Biochemist: The target is an SGF29 C-terminal domain-containing protein from Ochrophyta, possibly just one domain of it, and the binder is a 118-residue nanobody.

Target sequence: MPLPPSPTPPPHLSAGDQVAIMLSPTSPTEWILAKVLSYNPDLQMYRIADEDPDLPNKTYNLPTPQVHLLNLAPHQIQKNDLIHAVYPDTTSFYSAKVICMRKVGGGNVVYVHFKDDQDEMGVTHEKPVLLKHVKKM

Starting binder: QVQLQESGGGLVQAGGSLRLSCAASGTTSNIFFTGWYRQAPGKERELVAGIYSDGSAVYADSVKSRFTISRDNAKNTVYLQMNSLKPEDTAVYYCAAVKNPSSFKGYWGQGTQVTVSS

Backbone model:
């Protein structure tokens, strides 16, 4: 029996591309930064490497709904957008609001206020994140 | 070897419900994931819902809250309950079983047609 016809494969990711992944379907708001190792187009499943340096050999096999492309273009976000972004010095995504975006060096940097990120004086400071580490909600 | 047989497709009015079945036979003990996929004419095949061996499930955004995947281990059968059907759900639906996550060995059924009329 031939496999069902598969028209155009979905936009593919290359090995090494960064993605956001949902490790547990029961925690659908929890996303982490990871790296694509390979993709099976017939099954629409990815093999993924964790980017946490404390877990250097941890890999996952995840279907496409648990893998989110990190491919935003600058025109796709605006001031006051609600997004998920990687908190500085971590590999985890957290809720944030966009303040502005600037081109710094050769890349786009988004300045955000992370939810619940007030200091001891009650002030929420802008944090810089790379556009490639931002996903829409 | 795993053999899969889909059933339960047919013609249904928008707003209606259908339940698809994917019965598995053969060497089924090392299946870690079973998925329902659909392909409409001229469209890419898409994963609609999947269920892991531990019972946890994942859904495409387009069917979330309307479709429910479940498994009856005694019958080696995975079900897709499809509620609130829309004409855009019209497609051939396939099930696939995935063995051994390291090798991504997949086994496919032959498909069942679902047609949702307005």
């Amino acid at each position: 029996m031939p496999l069902p016809p598969s028209p155009t494969p979905p936009p593919h990711l290359s090995a090494g591309d960064q993605v956001a992944i949902m490790l547990s379907p029961t925690s659908p708001t929890e996303w982490i930064l990871a790296k694509v190792l390979s993709y099976n187009p017939d099954l629409q499943m990815y093999r993924i490497a964790d980017e946490d340096p404390d877990l250097p050999n941890k890999t996952y096999n995840l279907p496409t709904p648990q893998v989110h492309l990190l491919n935003l273009a600058p025109h796709q976000i605006q001031k006051n957008d609600l997004i998920h972004a990687v908190y500085p010095d971590t590999t985890s995504f957290y809720s944030a609001k966009v303040i502005c975006m600037r081109k710094v060096g050769g890349g786009n940097v988004v300045y955000v206020h992370f939810k619940d990120d007030q200091d001891e004086m009650g002030v929420t400071h802008e944090k810089p994140v790379l556009l490639k580490h931002v996903k829409k909600m | 070897q795993v053999q899969l047989q889909e059933s339960g497709g047919g013609l249904v009015q928008a707003g209606g419900s259908l339940r698809l079945s994917c019965a598995a036979s053969g060497t089924t003990s090392n299946i870690f994931f079973t998925g329902w996929y659909r392909q409409a004419p001229g469209k890419e095949r898409e994963l609609v819902a999947g269920i892991y061996s531990d019972g946890s499930a994942v859904y495409a955004d387009s069917v979330k809250s309307r479709f429910t995947i479940s498994r009856d281990n005694a019958k080696n059968t995975v079900y897709l309950q499809m509620n609130s059907l829309k004409p855009e759900d019209t497609a051939v639906y396939y099930c696939a079983a995935v063995k051994n996550p390291s090798s991504f060995k997949g086994y496919w059924g032959q498909g069942t047609q679902v047609t949702v009329s307005s």

Where do they meet?

Structural biologist: The site centers on target residues N40 to M45 and N61 to Q66, along with L3, P4 and P25. The binder's Y37, V98 and W108 surround target L43, and its R45 forms a salt bridge with target D42. Numbering runs sequentially along each chain, without an antibody scheme. All the structures and outcomes here are model predictions, untested by experiment.

Biochemist: How do you rate V98→Y as a substitution in the binder's CDR3?

Structural biologist: Harmful, by prediction. Valine rests against target L43, whereas the tyrosine variant has no reliable pose. The ring may be too big for that space. The starting design remains our baseline, the best design so far.

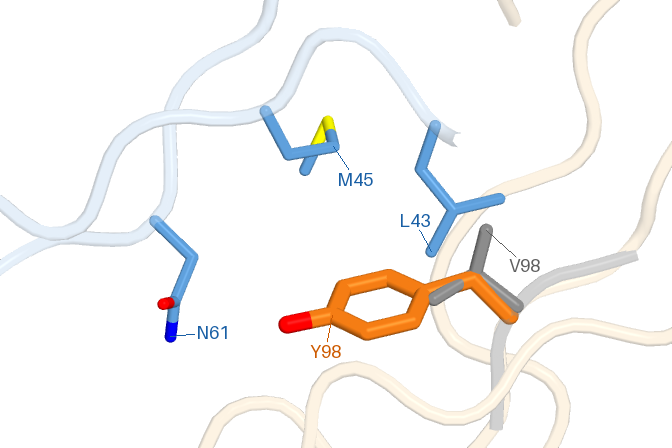
V98→Y near target L43, M45 and N61, with the old side chain gray, the new one orange and target residues blue. In every panel, a dashed line is a polar contact in that particular model; the description keeps to bonds found in a majority of the models.

Biochemist: Classify A57→D, in CDR2: affinity-enhancing, affinity-reducing or neutral?

Structural biologist: Strongly affinity-reducing in the model, so alanine stays. It only grazes target P25, yet with aspartate the binder cannot be placed with confidence. So slight a contact doesn't explain the loss.

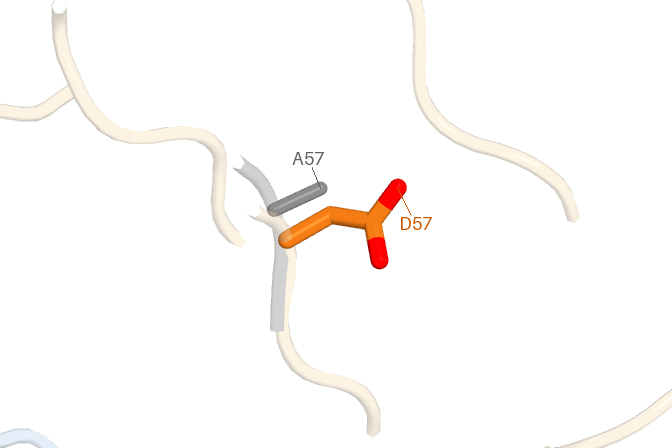
A57→D, with no target residue near enough to draw.

Biochemist: Describe how the CDR1 variant F33→R binds compared with the baseline.

Structural biologist: It is predicted to bind far more weakly, and is dropped. Phenylalanine lies against target P63, a favorable pairing of aromatic and proline rings. Arginine yields no dependable pose, perhaps because its charge suits that nonpolar surface poorly.

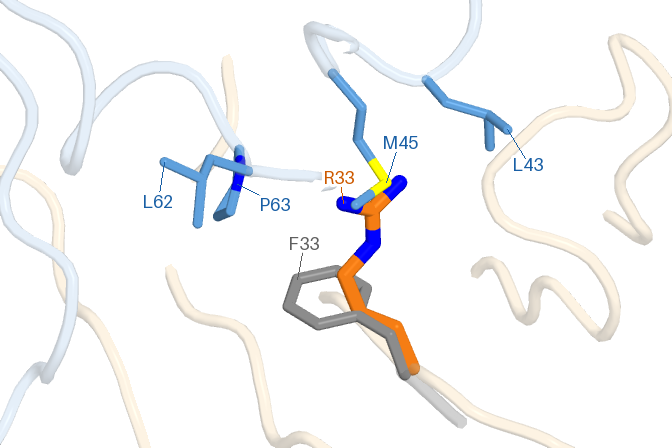
F33→R laid onto the earlier design's pose, with target L43, M45, L62 and P63.

Biochemist: So if I introduce Y59→F in CDR2, does binding go down?

Structural biologist: No, predicted binding holds about steady. Either ring just brushes target P65, so the hydroxyl seems to contribute little. The baseline keeps tyrosine.

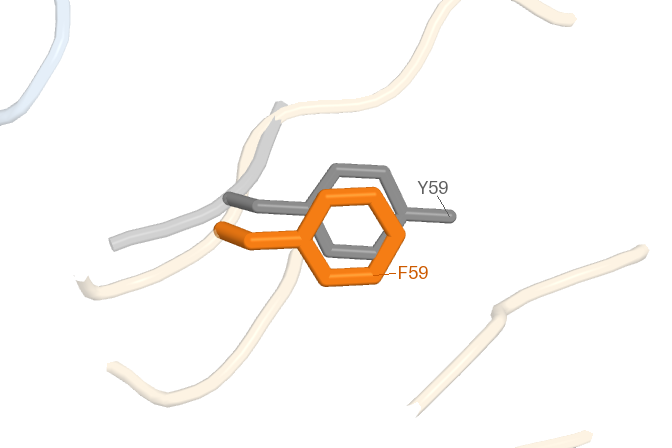
Y59→F, with no target residue within drawing range.

Biochemist: With F33→V, does the binder become less sticky toward the target?

Structural biologist: Yes, much less sticky in the model, and its placement becomes uncertain. Valine is nonpolar but short and branched near the backbone, so it may not reach target P63 as the ring does. Phenylalanine stays.

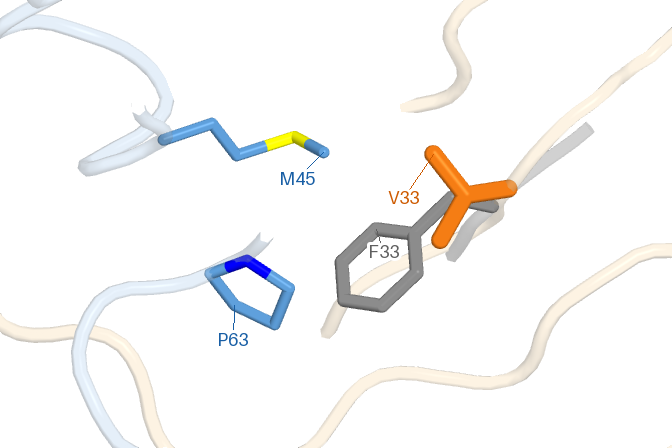
F33→V beside target M45 and P63.

Biochemist: Does the V98→Q variant bind more tightly than the baseline?

Structural biologist: No; computed binding is weaker, so valine is kept. Its contact with target L43 gives way to an unsettled pose. Glutamine and tyrosine are both longer and more polar than valine, which suggests a preference for something compact and hydrophobic.

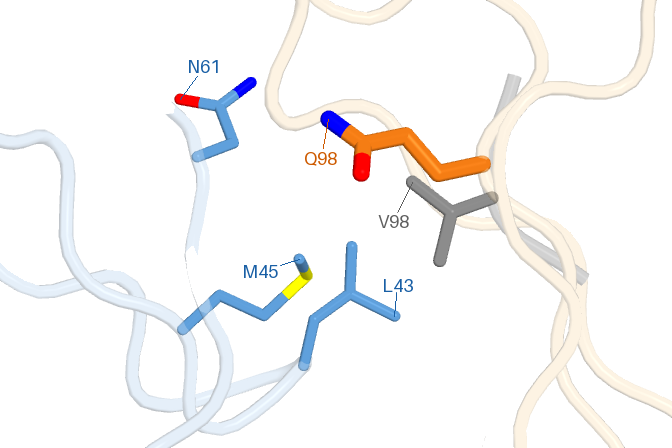
V98→Q beside target L43, M45 and N61.

Biochemist: Rate S102→D, in CDR3.

Structural biologist: Beneficial, the prediction says. Serine has no consistent partner, while aspartate hydrogen-bonds through its backbone to target R47. A negative charge near that arginine could help position the loop, although no salt bridge appears. This variant becomes the baseline.

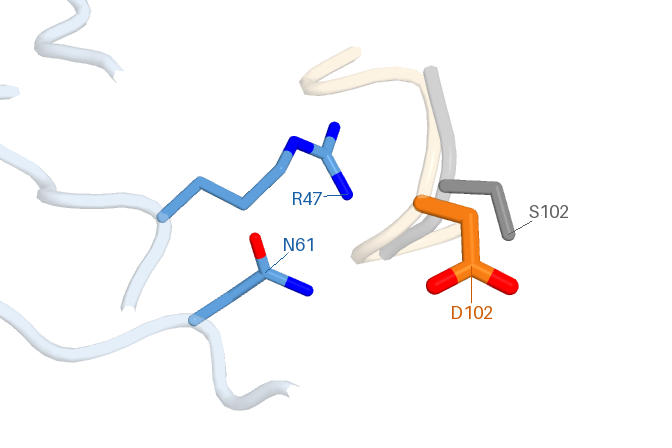
S102→D with target R47 and N61.

Biochemist: On that baseline, how would you classify F33→N?

Structural biologist: As sharply affinity-reducing, by prediction, so it is set aside. The ring that meets target P63 is gone, and no convincing pose emerges. A small polar amide probably cannot replace that hydrophobic surface.

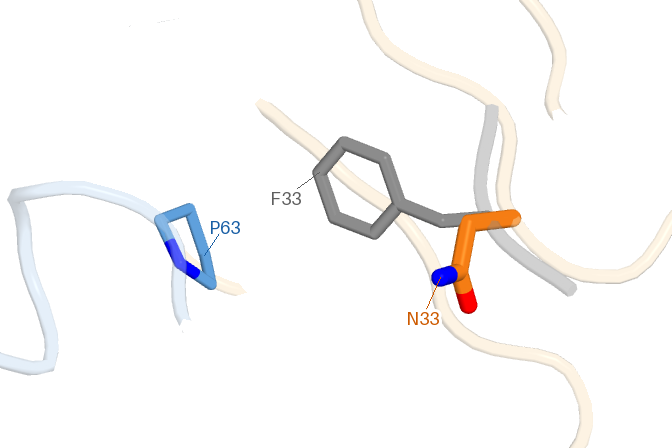
F33→N laid onto the earlier design's pose, with target P63.

Biochemist: How does a variant with both F33→Y and, in CDR3, F104→L compare with the baseline?

Structural biologist: It is predicted to bind more tightly. Tyrosine keeps the contact with target P63 and adds target M45. At binder position 104, phenylalanine touches target N40, M45, R47 and N61; leucine trades R47 for L43 and makes a hydrogen bond from its backbone to N40. Fuller coverage of the target's hydrophobic L43 and M45 may be the benefit, but neither substitution can be credited alone. Both carry forward.

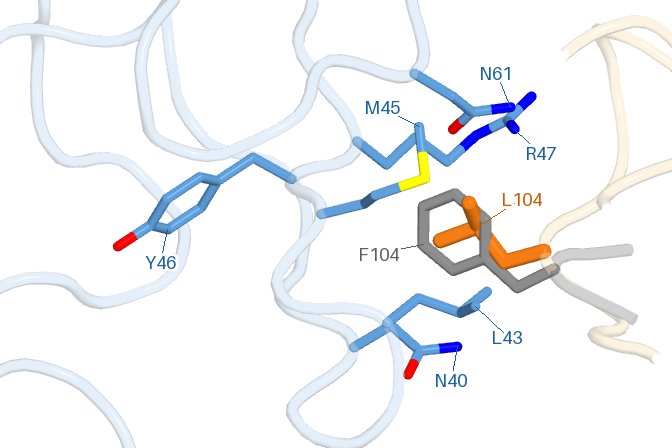
F104→L among target N40, L43, M45, Y46, R47 and N61.

Biochemist: If I then introduce L104→N, does binding drop?

Structural biologist: No, it stays roughly level in the model. Asparagine gives up leucine's packing against target N40, L43, M45 and N61 but retains the backbone hydrogen bond to N40. That packing therefore looks dispensable. The baseline still has leucine.

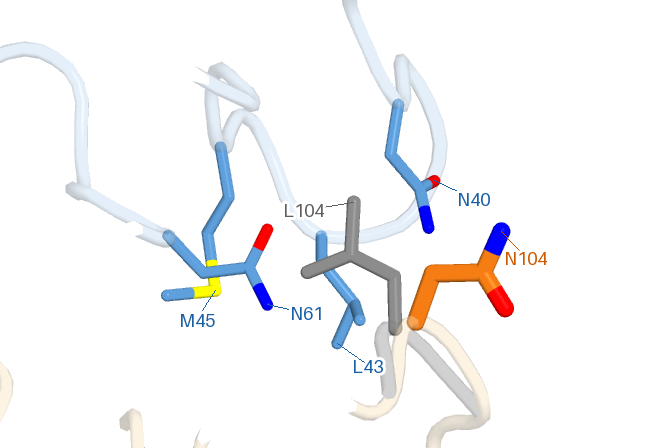
L104→N with target N40, L43, M45 and N61.

Biochemist: Does Y33→N make the binder less sticky?

Structural biologist: Yes, it is expected to be far less sticky, so tyrosine stays. The ring spans target M45 and P63, while asparagine again leaves the pose in doubt. The neighboring contacts apparently cannot make up for a small polar residue here.

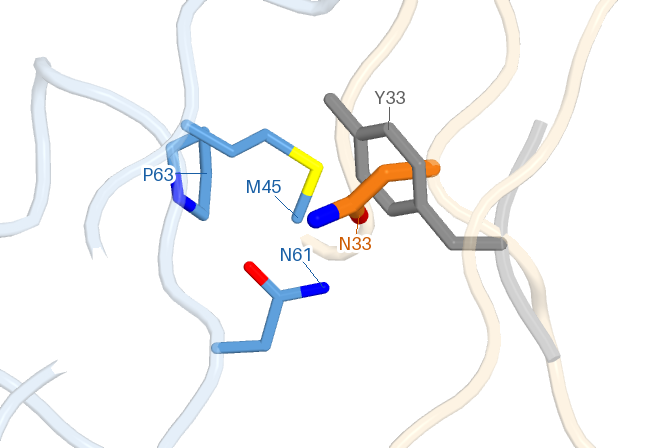
Y33→N with target M45, N61 and P63.

Biochemist: Does Y33→L bind the target more tightly than the baseline?

Structural biologist: No, predicted binding is essentially unchanged, and tyrosine is retained. Leucine holds target M45 but loses P63. Elsewhere, binder L47 gains packing against target Q44, binder R45 loses its hydrogen bonds to the backbone of target P4 and D42, and binder Y94 parts from P4. An aromatic ring thus seems optional at position 33, provided the side chain is hydrophobic and long enough.

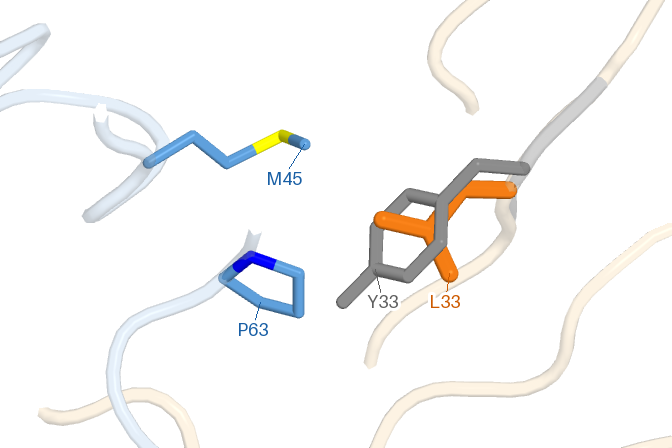
Y33→L beside target M45 and P63.

Biochemist: How do you rate L104→P?

Structural biologist: Most likely neutral, going by the model, so the baseline stands. Proline touches only target N61 and, lacking an amide hydrogen, cannot donate a backbone hydrogen bond; the one to target N40 disappears. Binder R45 also loses its bond to the backbone of target P4, and binder W108 its contact with target L43. Even the N40 bond appears to be expendable.

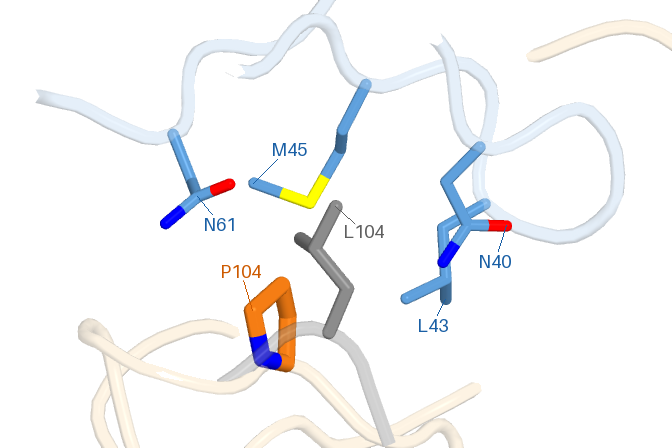
L104→P with target N40, L43, M45 and N61.

Biochemist: Classify the CDR3 variant combining V98→H and S103→F.

Structural biologist: Strongly affinity-reducing, as computed, and neither substitution is kept. Histidine still meets target L43, as valine does. Phenylalanine lies against target M45 and N61, where serine only skims N61. These contacts don't account for the loss. Histidine is suspect given the other variants at position 98, but the two effects cannot be separated.

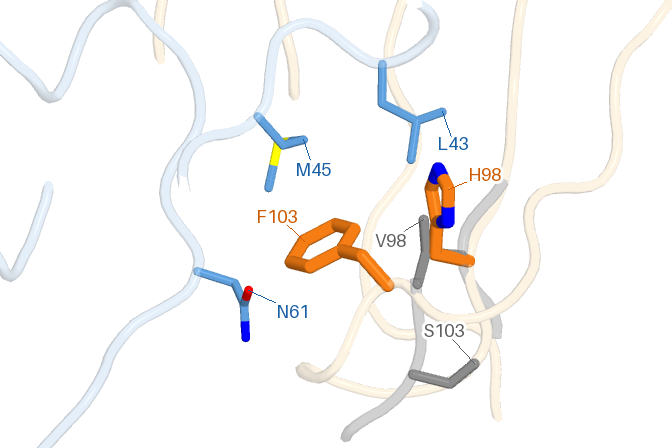
V98→H and S103→F, with the old binder laid onto the new pose, near target L43, M45 and N61.

Biochemist: Describe how F32→W, in CDR1, binds relative to the baseline.

Structural biologist: It binds more tightly in the prediction. Phenylalanine makes no lasting contact with the target, whereas tryptophan reaches target M45 and N61. The larger indole plausibly closes a gap, and methionine's flexible, sulfur-containing side chain sits well against aromatic rings. This is the new baseline.

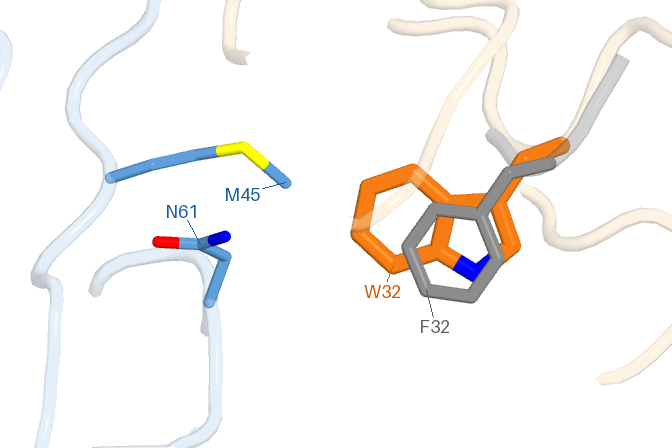
F32→W beside target M45 and N61.

Biochemist: So if I introduce A57→L, does binding go down?

Structural biologist: Yes, predicted binding drops steeply, and alanine stays. Leucine, like alanine, hardly reaches target P25, but the surroundings shift. Binder L47 and V58 pick up target P63 while binder Y33 loses it, and binder Y52 loses both its packing against target P25 and its hydrogen bond to target Q66. Since aspartate also fares badly, extra bulk here may disturb how CDR2 sits, whatever its polarity.

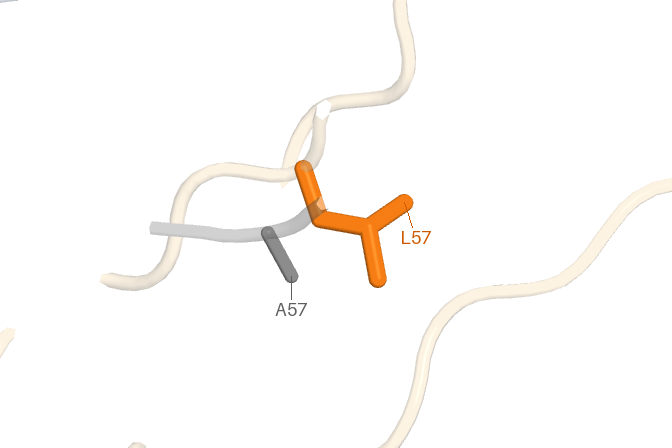
A57→L, with no target residue close enough to show.

Biochemist: With G106→D in CDR3, does the binder become less sticky?

Structural biologist: No, it is modelled as about equally sticky. Aspartate rests on target L43, which glycine scarcely touches, but it also brings a negative charge close to target D42. Binder W32 loses target N61, and binder W108 loses target L43. The gain and the costs may cancel, and glycine is kept.

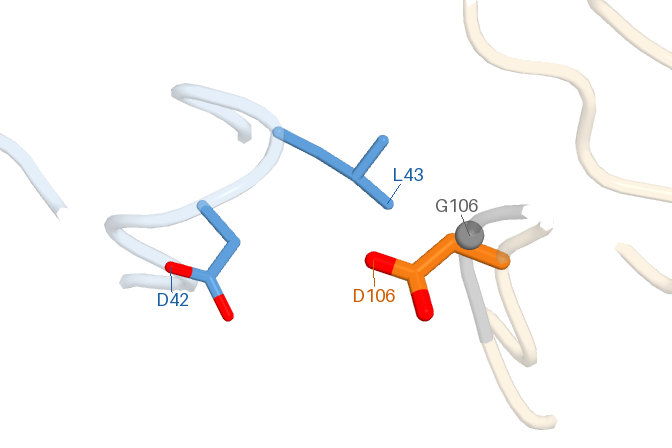
G106→D beside target D42 and L43.

Biochemist: Which design is best overall?

Structural biologist: The one carrying F32→W, F33→Y, S102→D and F104→L. It is predicted to bind far better than the starting nanobody, with a confidently modelled interface.

Final binder: QVQLQESGGGLVQAGGSLRLSCAASGTTSNIWYTGWYRQAPGKERELVAGIYSDGSAVYADSVKSRFTISRDNAKNTVYLQMNSLKPEDTAVYYCAAVKNPDSLKGYWGQGTQVTVSS

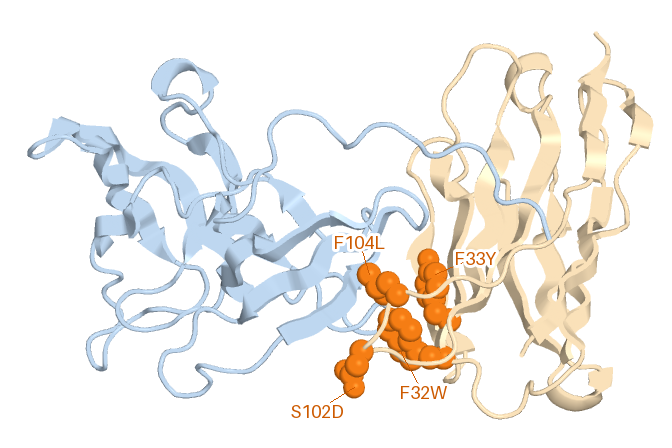
The whole final complex, with the target pale blue, the binder pale orange and the side chains that differ from the start as orange spheres.

Biochemist: What does this target want from a binder?

Structural biologist: The predictions favor hydrophobic cover over target L43, M45 and P63. In the binder's CDR1, that means tryptophan at 32 and a sizeable, mostly nonpolar side chain at 33, where tyrosine, phenylalanine and leucine all serve. Around target L43, they favor the binder's compact V98, alongside its Y37 and W108.

Other binder residues contribute in both the starting and final models, though no variant probes them. R45 pairs with target D42, L47 meets target Q44 and P65, and Y52, S56 and V58 cover target P25, with Y52 also hydrogen-bonding to target Q66.

In CDR3, aspartate is favored over serine at 102, although its bond to target R47 is not evident in the final complex. Binder position 104 is permissive, accepting asparagine or proline about as well as leucine, and Y59→F and G106→D make little difference.

The predictions argue against arginine, asparagine or the short valine at binder position 33, against larger, more polar residues at 98, and against the V98→H and S103→F pair. They also favor keeping 57 small, even though it makes almost no contact with the target.